Q: The target is a Streptococcus addiction module toxin of the RelE/StbE family.

Target sequence: MDYKKYQIIYAPDVLEKLKEIRDYISQNYSSTSGQHKMEQIISDIEKLEVFPEVGFDADEKYGSKISKYHSTRGYTLSKDYIVLYHIEEEENRVVIDYLLPTRSDYMKLFK

Starting binder: SERERQIRSLLAQFRALHAKFSKKMEAVIRAADEDENNDEAETSDQVRVLYNQWKRELTTLERKLAALQ

Predicted complex (target, then binder):
Amino acid sequence: MDYKKYQIIYAPDVLEKLKEIRDYISQNYSSTSGQHKMEQIISDIEKLEVFPEVGFDADEKYGSKISKYHSTRGYTLSKDYIVLYHIEEEENRVVIDYLLPTRSDYMKLFK
Amino acid sequence: SERERQIRSLLAQFRALHAKFSKKMEAVIRAADEDENNDEAETSDQVRVLYNQWKRELTTLERKLAALQ
Repeated sequence: MDYKKYQIIYAPDVLEKLKEIRDYISQNYSSTSGQHKMEQIISDIEKLEVFPEVGFDADEKYGSKISKYHSTRGYTLSKDYIVLYHIEEEENRVVIDYLLPTRSDYMKLFK
Repeated sequence: SERERQIRSLLAQFRALHAKFSKKMEAVIRAADEDENNDEAETSDQVRVLYNQWKRELTTLERKLAALQ
């Protein structure tokens, strides 16, 4: 029996955010830099396929239930971004719910 | 057969490899949780290093399995 591997599902808003990050960097620096940054973010997210436990408990850390339907985990991708995600264990999926800058007050956004 | 036994042994090694690195990942996360001054970006870098080590060992097992098939 092989090791457990989750399917990564991106919320549509997260896919759009990735494109916005790529496009912003491409416009302000270079298209190579924009593509590289987007690929780096995706590569970091893909680690959750195998080790979804590396995320912290975001509900506990921020002192508020982010979703009433599931627990929320967080994973810092770099100094620039954080993803919020949840695990659908019965479906063997990791759902990427949000991609946010680490410097924003994103707890305001959930209330 | 010997080949079948070798394949079952390799599949067990895949599970053991994953378990080994899951424990390493959990240790990194636990240490980060216990450190009030933890830098989450540094924790993510430690996870990246462990992931790359896991991937290298995984590739070795994949080559061994391919050689038996």

A: All structures and binding outcomes here are computed from modelled interfaces, not measured.

Q: Is it true, as my colleague thinks, that H18Y/E26W binds more poorly than the starting design?

A: Yes, it is predicted to bind more poorly. Binder H18 originally rests against target Y3 and F51 and hydrogen-bonds to the V50 backbone, while binder E26 sits near the like-charged target E53. The mutant cannot be placed reliably on the target, so its contacts offer no explanation. The starting design remains the current lead.

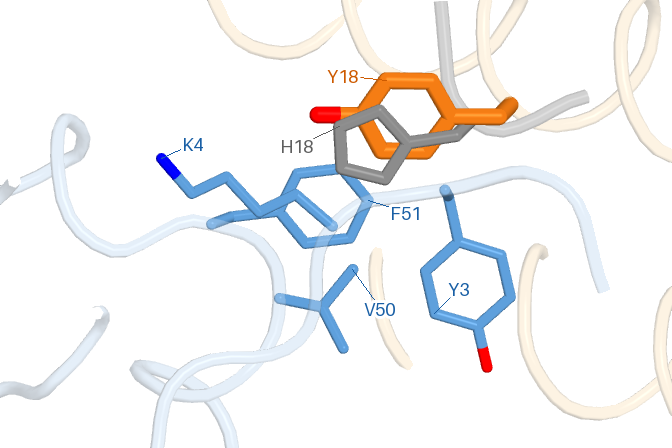
H18Y near target Y3, V50 and F51, with the old side chain gray, the new one orange and target residues blue. Throughout, dashed lines are the polar contacts of just the one model drawn; the description keeps to bonds found in a majority of the models.

Q: Rank F21Y/R48D against the current lead: which binds more strongly?

A: The mutant is predicted to be far stronger and becomes the current lead. Either ring at binder position 21, on the first helix, lies against target F51. On the second helix, R48D gives up a salt bridge to target D44 and a hydrogen bond to the L77 backbone, but turns a like-charge encounter with target K47 into a salt bridge. Relieving that repulsion may help, though the two replacements are not separated.

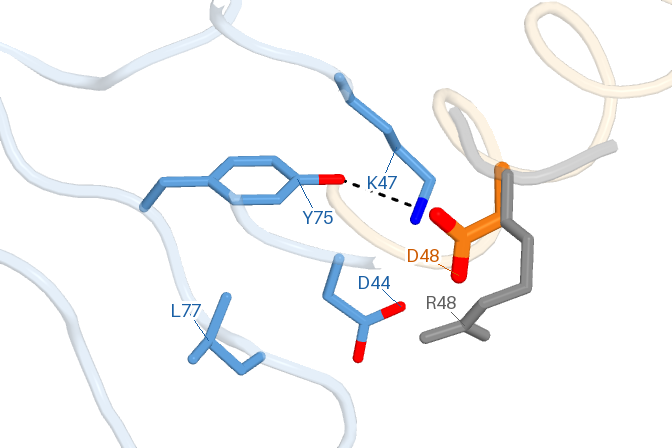
R48D with target D44, K47, Y75 and L77.

Q: Is binding preserved, improved or reduced following L11R/E40Q?

A: Improved, by prediction, and both replacements carry forward. Binder R11 keeps leucine's contact with target D2 and adds a salt bridge, a plausible benefit of meeting an acid with a positive charge. Binder Q40 still touches target F56 and K61, trading the K61 salt bridge for a hydrogen bond to target T76. Neither replacement can take sole credit.

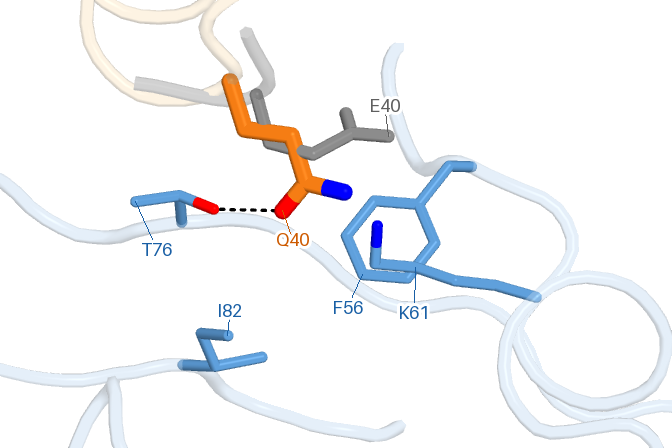
E40Q with target F56, K61 and T76.

Q: How should S44H/L58W be ranked against the current lead?

A: Far below it in predicted binding. Binder S44 nestles against target Y75 and hydrogen-bonds to the T76 backbone. Histidine loses that bond, forms one to target D44 and reaches L77 and S78. Binder W58 meets target Y3, as leucine does. The lost backbone bond may be costly, but either larger side chain could contribute.

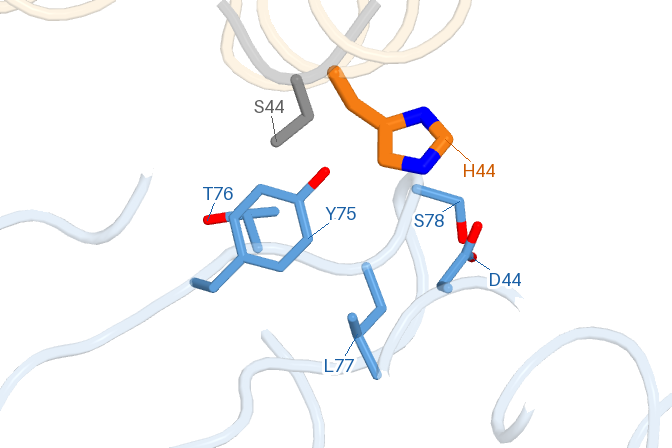
S44H with target D44, Y75, T76, L77 and S78.

Q: True or false: S44A changes binding very little relative to the current lead.

A: False; predicted binding deteriorates. Without serine's hydroxyl, alanine cannot make the hydrogen bond to the target T76 backbone, and it only grazes Y75 and T76. This single replacement suggests that small size is not enough here and the hydroxyl itself matters.

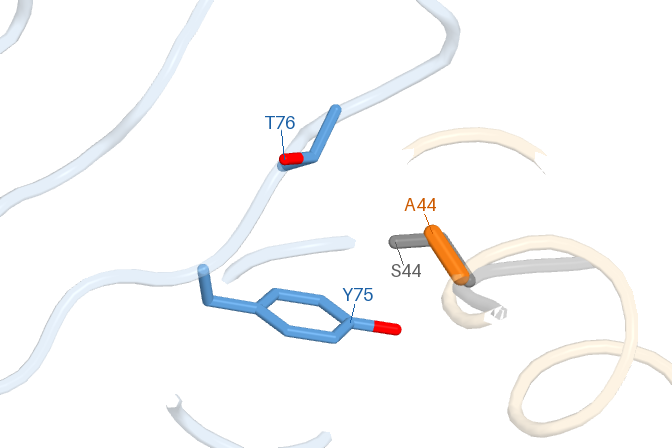
S44A with target Y75 and T76.

Q: My colleague expects I29M to bind more poorly than the current lead. Do you agree?

A: No, computed binding is comparable, and isoleucine stays. On the binder's first helix, methionine keeps the contact with target V54 and extends to G55. That extra nonpolar reach apparently adds little.

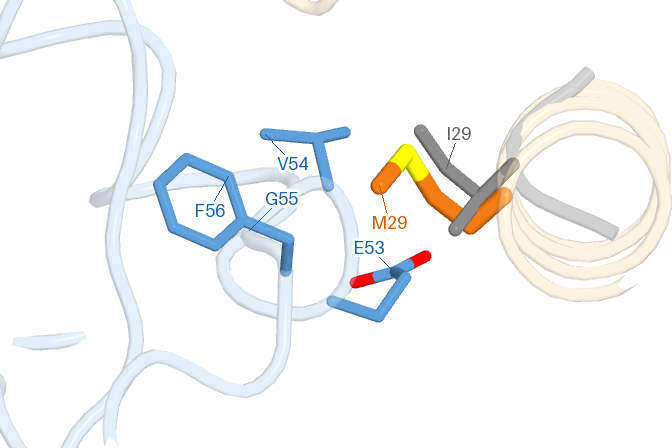
I29M with target V54, G55 and F56.

Q: Which binds more strongly, A41T/Y51D or the current lead?

A: The current lead, by a large predicted margin. Binder A41 only brushes target T76, S78 and K79, whereas binder Y51 lies against target K47 and F51. The mutant has no dependable bound arrangement. Swapping a broad aromatic side chain for a short acid beside a phenylalanine is the likelier cause, though A41T cannot be excluded.

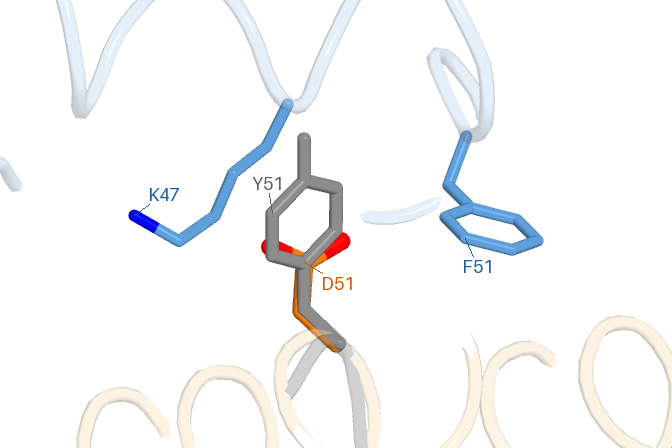
Y51D laid onto the earlier design's pose, with target K47 and F51.

Q: Does Q40N/S44D preserve, improve or reduce binding?

A: It greatly reduces predicted binding. The shorter binder N40 hydrogen-bonds to target K61 but loses glutamine's packing against F56 and its bond to T76. Binder D44 touches target T76 without serine's backbone bond, and binder V47 loses contact with target Y75. Together these suggest a less well seated second helix.

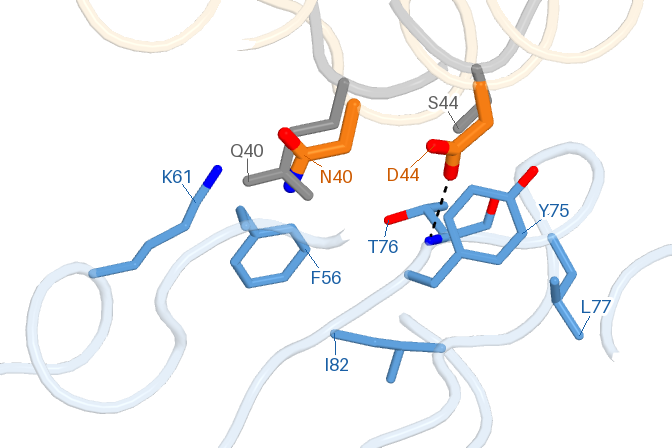
Q40N/S44D with target F56, K61, Y75 and T76.

Q: Where does I29E/S44W rank against the current lead?

A: Far below it in the predictions. Binder E29 spreads from target V54 to G55 and F56, while binder W44 meets target D44 and S78 in place of Y75 and the T76 backbone. Binder H18 also loses target F51, and binder Q40 loses target F56. A bulky ring in serine's place may shift the interface, though the new charge could also matter.

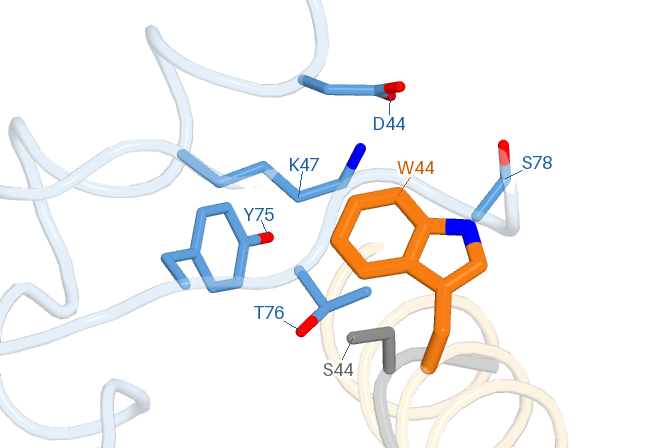
S44W with target D44, Y75, T76 and S78.

Q: True or false: compared with the current lead, I29R makes little difference.

A: False; modelled binding improves, and this mutant becomes the current lead. Arginine lies along target V54, G55 and F56 and hydrogen-bonds to the V54 backbone, whereas isoleucine simply touches V54. Since methionine gains reach without benefit, the advantage plausibly comes from a long side chain that ends in a hydrogen-bond donor.

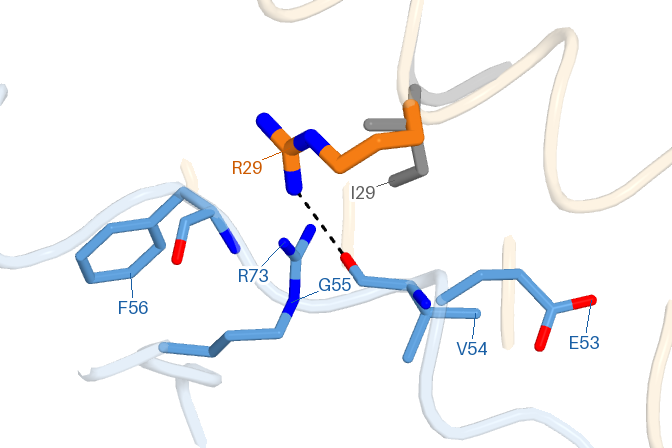
I29R with target E53, V54, G55 and F56.

Q: Does E26I/S44E bind more poorly than the current lead, as my colleague thinks?

A: Yes, it is predicted to bind far more poorly. Binder I26 keeps contact with target E53 and removes a like-charge pairing. Binder E44 exchanges serine's bond to target T76 for backbone bonds to L77, S78 and K79. Meanwhile, binder S22 loses its bond to target E53, and binder R29 and V47 lose packing against target V54 and Y75, respectively. The new hydrogen bonds seem to come at the expense of the wider fit.

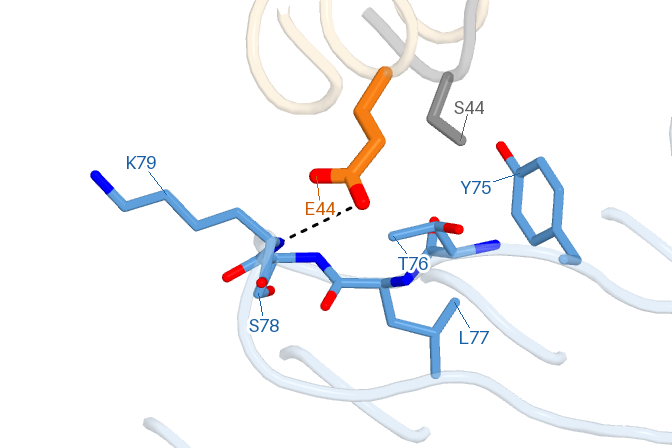
S44E with target Y75, T76, L77, S78 and K79.

Q: Rank Y21F/L58M against the current lead: which is stronger?

A: Neither; they look equivalent in the predictions, so the lead stands. Binder F21 still meets target F51, and binder M58 still meets target Y3. The tyrosine hydroxyl appears dispensable, and methionine seems an adequate nonpolar substitute for leucine.

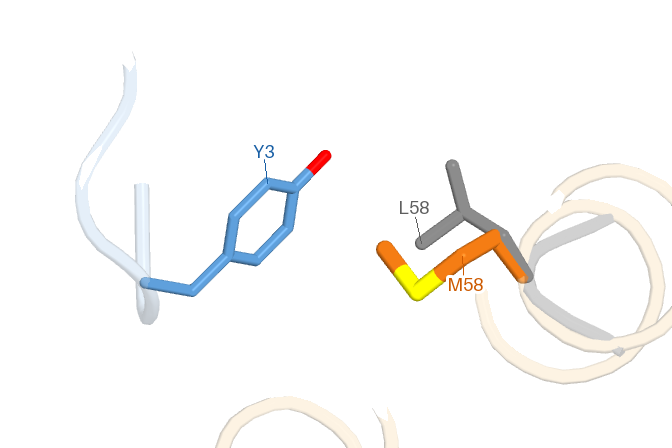
L58M with target Y3.

Q: Is binding preserved, improved or reduced with S22F/A41E?

A: Reduced, according to the prediction. Binder S22 touches target F51 and hydrogen-bonds to E53, whereas phenylalanine merely leans on E53. Binder H18 also loses its bond to the target V50 backbone. Binder E41 touches target K79, as alanine does, without forming a salt bridge. The lost hydrogen bonds may outweigh the relief of binder E26 no longer crowding the charge of target E53.

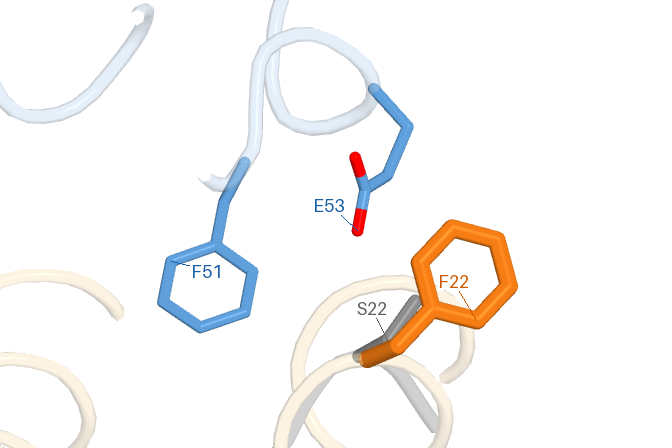
S22F with target F51 and E53.

Q: How should M25K/Y51D be ranked against the current lead?

A: Far below it in computed binding. Binder M25 covers target F51 and V54, and binder Y51 meets target K47 and F51. No trustworthy complex emerges for the mutant, so its contacts are unknown. Charged side chains probably suit this largely nonpolar patch poorly. Both mutants containing Y51D fare badly, although neither isolates it.

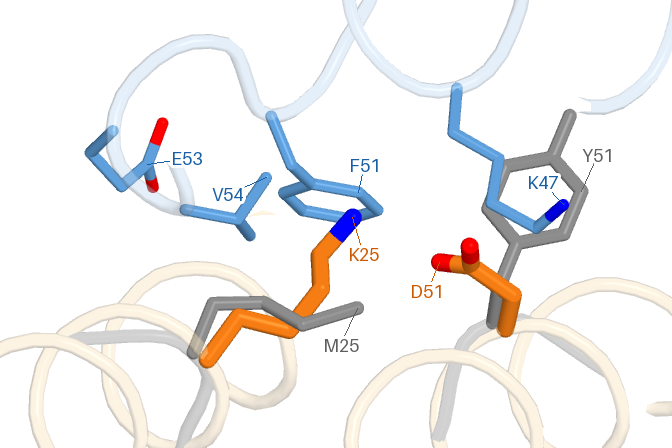
M25K/Y51D laid onto the earlier design's pose, with target K47, F51 and V54.

Q: True or false: A41I/D48G leaves binding close to that of the current lead.

A: True, as modelled, and neither replacement is kept. Binder I41 adds target S78 to alanine's contact with K79. Binder G48 loses the salt bridge to target K47 but also escapes the like charge of target D44, so these effects may cancel.

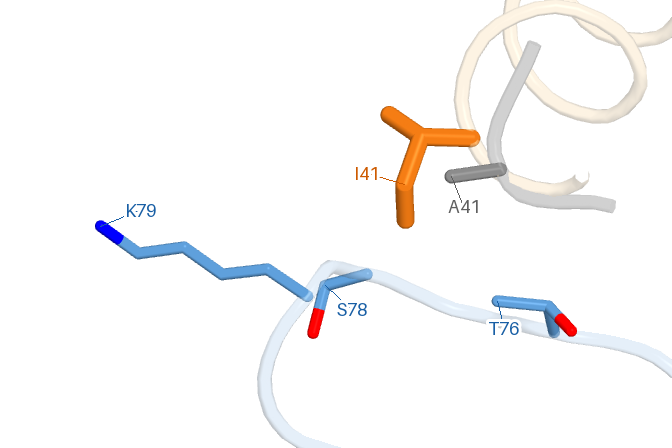
A41I with target T76, S78 and K79.

Q: My colleague suspects D48S binds more poorly than the current lead. Does it?

A: No, predicted binding is comparable, and aspartate stays. Serine scarcely reaches target K47, giving up both the salt bridge and the repulsion from target D44. The bridge thus seems to offer little net benefit, and the earlier F21Y/R48D gain may owe more to removing arginine than to adding aspartate.

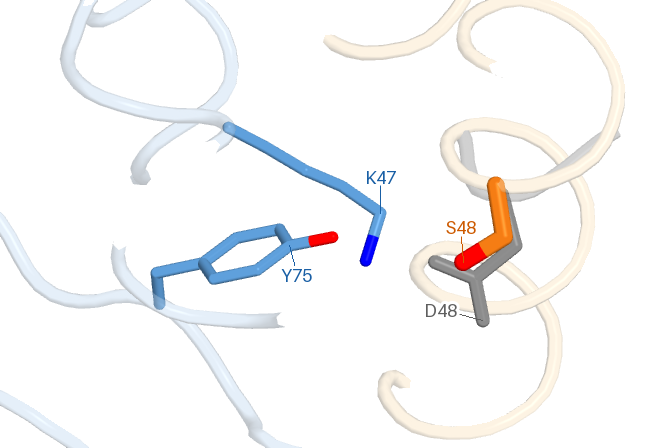
D48S with target K47 and Y75.

Q: Between Y21F/R29T and the current lead, which binds more strongly?

A: The current lead is predicted to be stronger. Binder F21 retains contact with target F51, but the short binder T29 only skims target E53, V54 and G55, losing arginine's backbone bond and its reach to F56. Y21F is tolerated alongside L58M, which points toward R29T without proving it responsible.

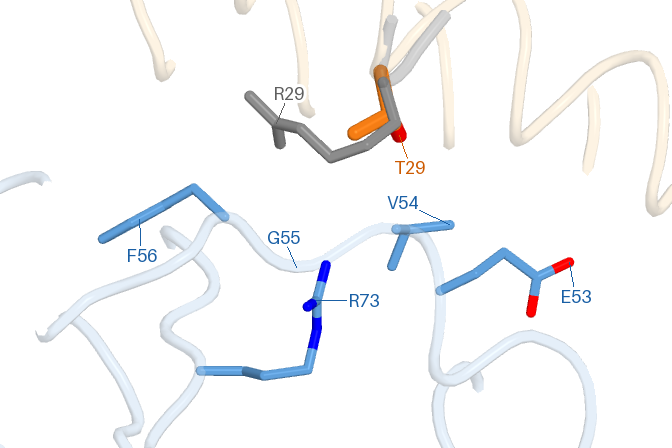
R29T with target E53, V54, G55 and F56.

Q: Is binding preserved, improved or reduced following E26R/Q40E?

A: Predicted binding is improved, and both replacements are kept. Binder R26 stays against target E53 without glutamate's like charge, though no salt bridge appears. Binder position 40 returns to its starting glutamate and, in this comparison, touches target F56 both before and after. Reduced repulsion is a reasonable explanation, but the pair is assessed together.

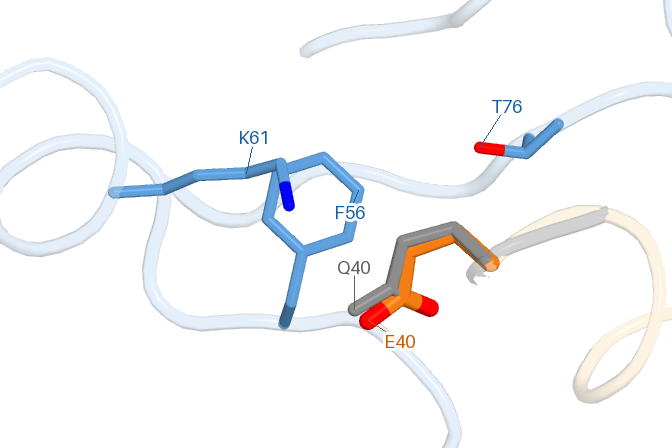
Q40E with target F56, K61 and T76.

Q: Which design ranks best overall?

A: The one carrying L11R/F21Y/E26R/I29R/R48D. It is predicted to bind far better than the start, with a confidently modelled interface.

Its sequence: SERERQIRSLRAQFRALHAKYSKKMRAVRRAADEDENNDEAETSDQVDVLYNQWKRELTTLERKLAALQ

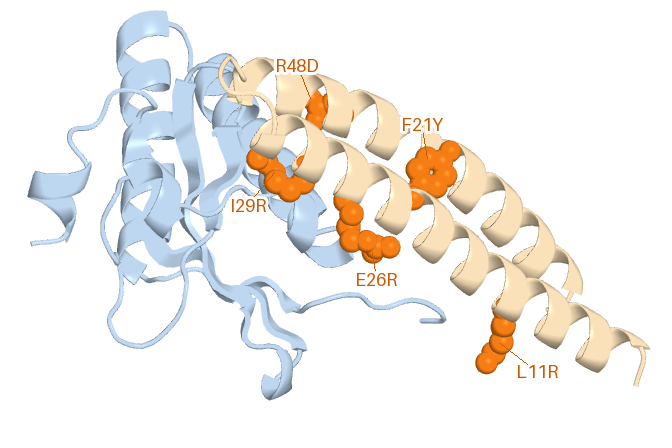
The whole final complex, with the target pale blue, the binder pale orange and side chains that differ from the start as orange spheres.

Q: What does this target want from a binder?

A: The predictions favor aromatic and nonpolar coverage of target Y3, V50, F51, V54 and Y75, supplied by binder F14, Y21, M25, V47, Y51, W54 and L58. For binder F14, V47 and W54, that rests on contacts alone. Phenylalanine at binder position 21 and methionine at 58 appear acceptable.

Around this core, they favor well-placed hydrogen bonds: binder S44, R29 and H18 to the backbones of target T76, V54 and V50, respectively, and binder S22 to target E53. Single replacements support the first two. The best design also sets binder R11 and R26 against the acidic target D2 and E53, while binder position 48 accepts aspartate or a small neutral residue.

The predictions argue against replacing binder S44, since every mutant that does so ranks lower. Paired replacements also caution against charges at binder positions 25 and 51, larger rings at 18 and 22, a short side chain at 29, and arginine at 48 beside target K47.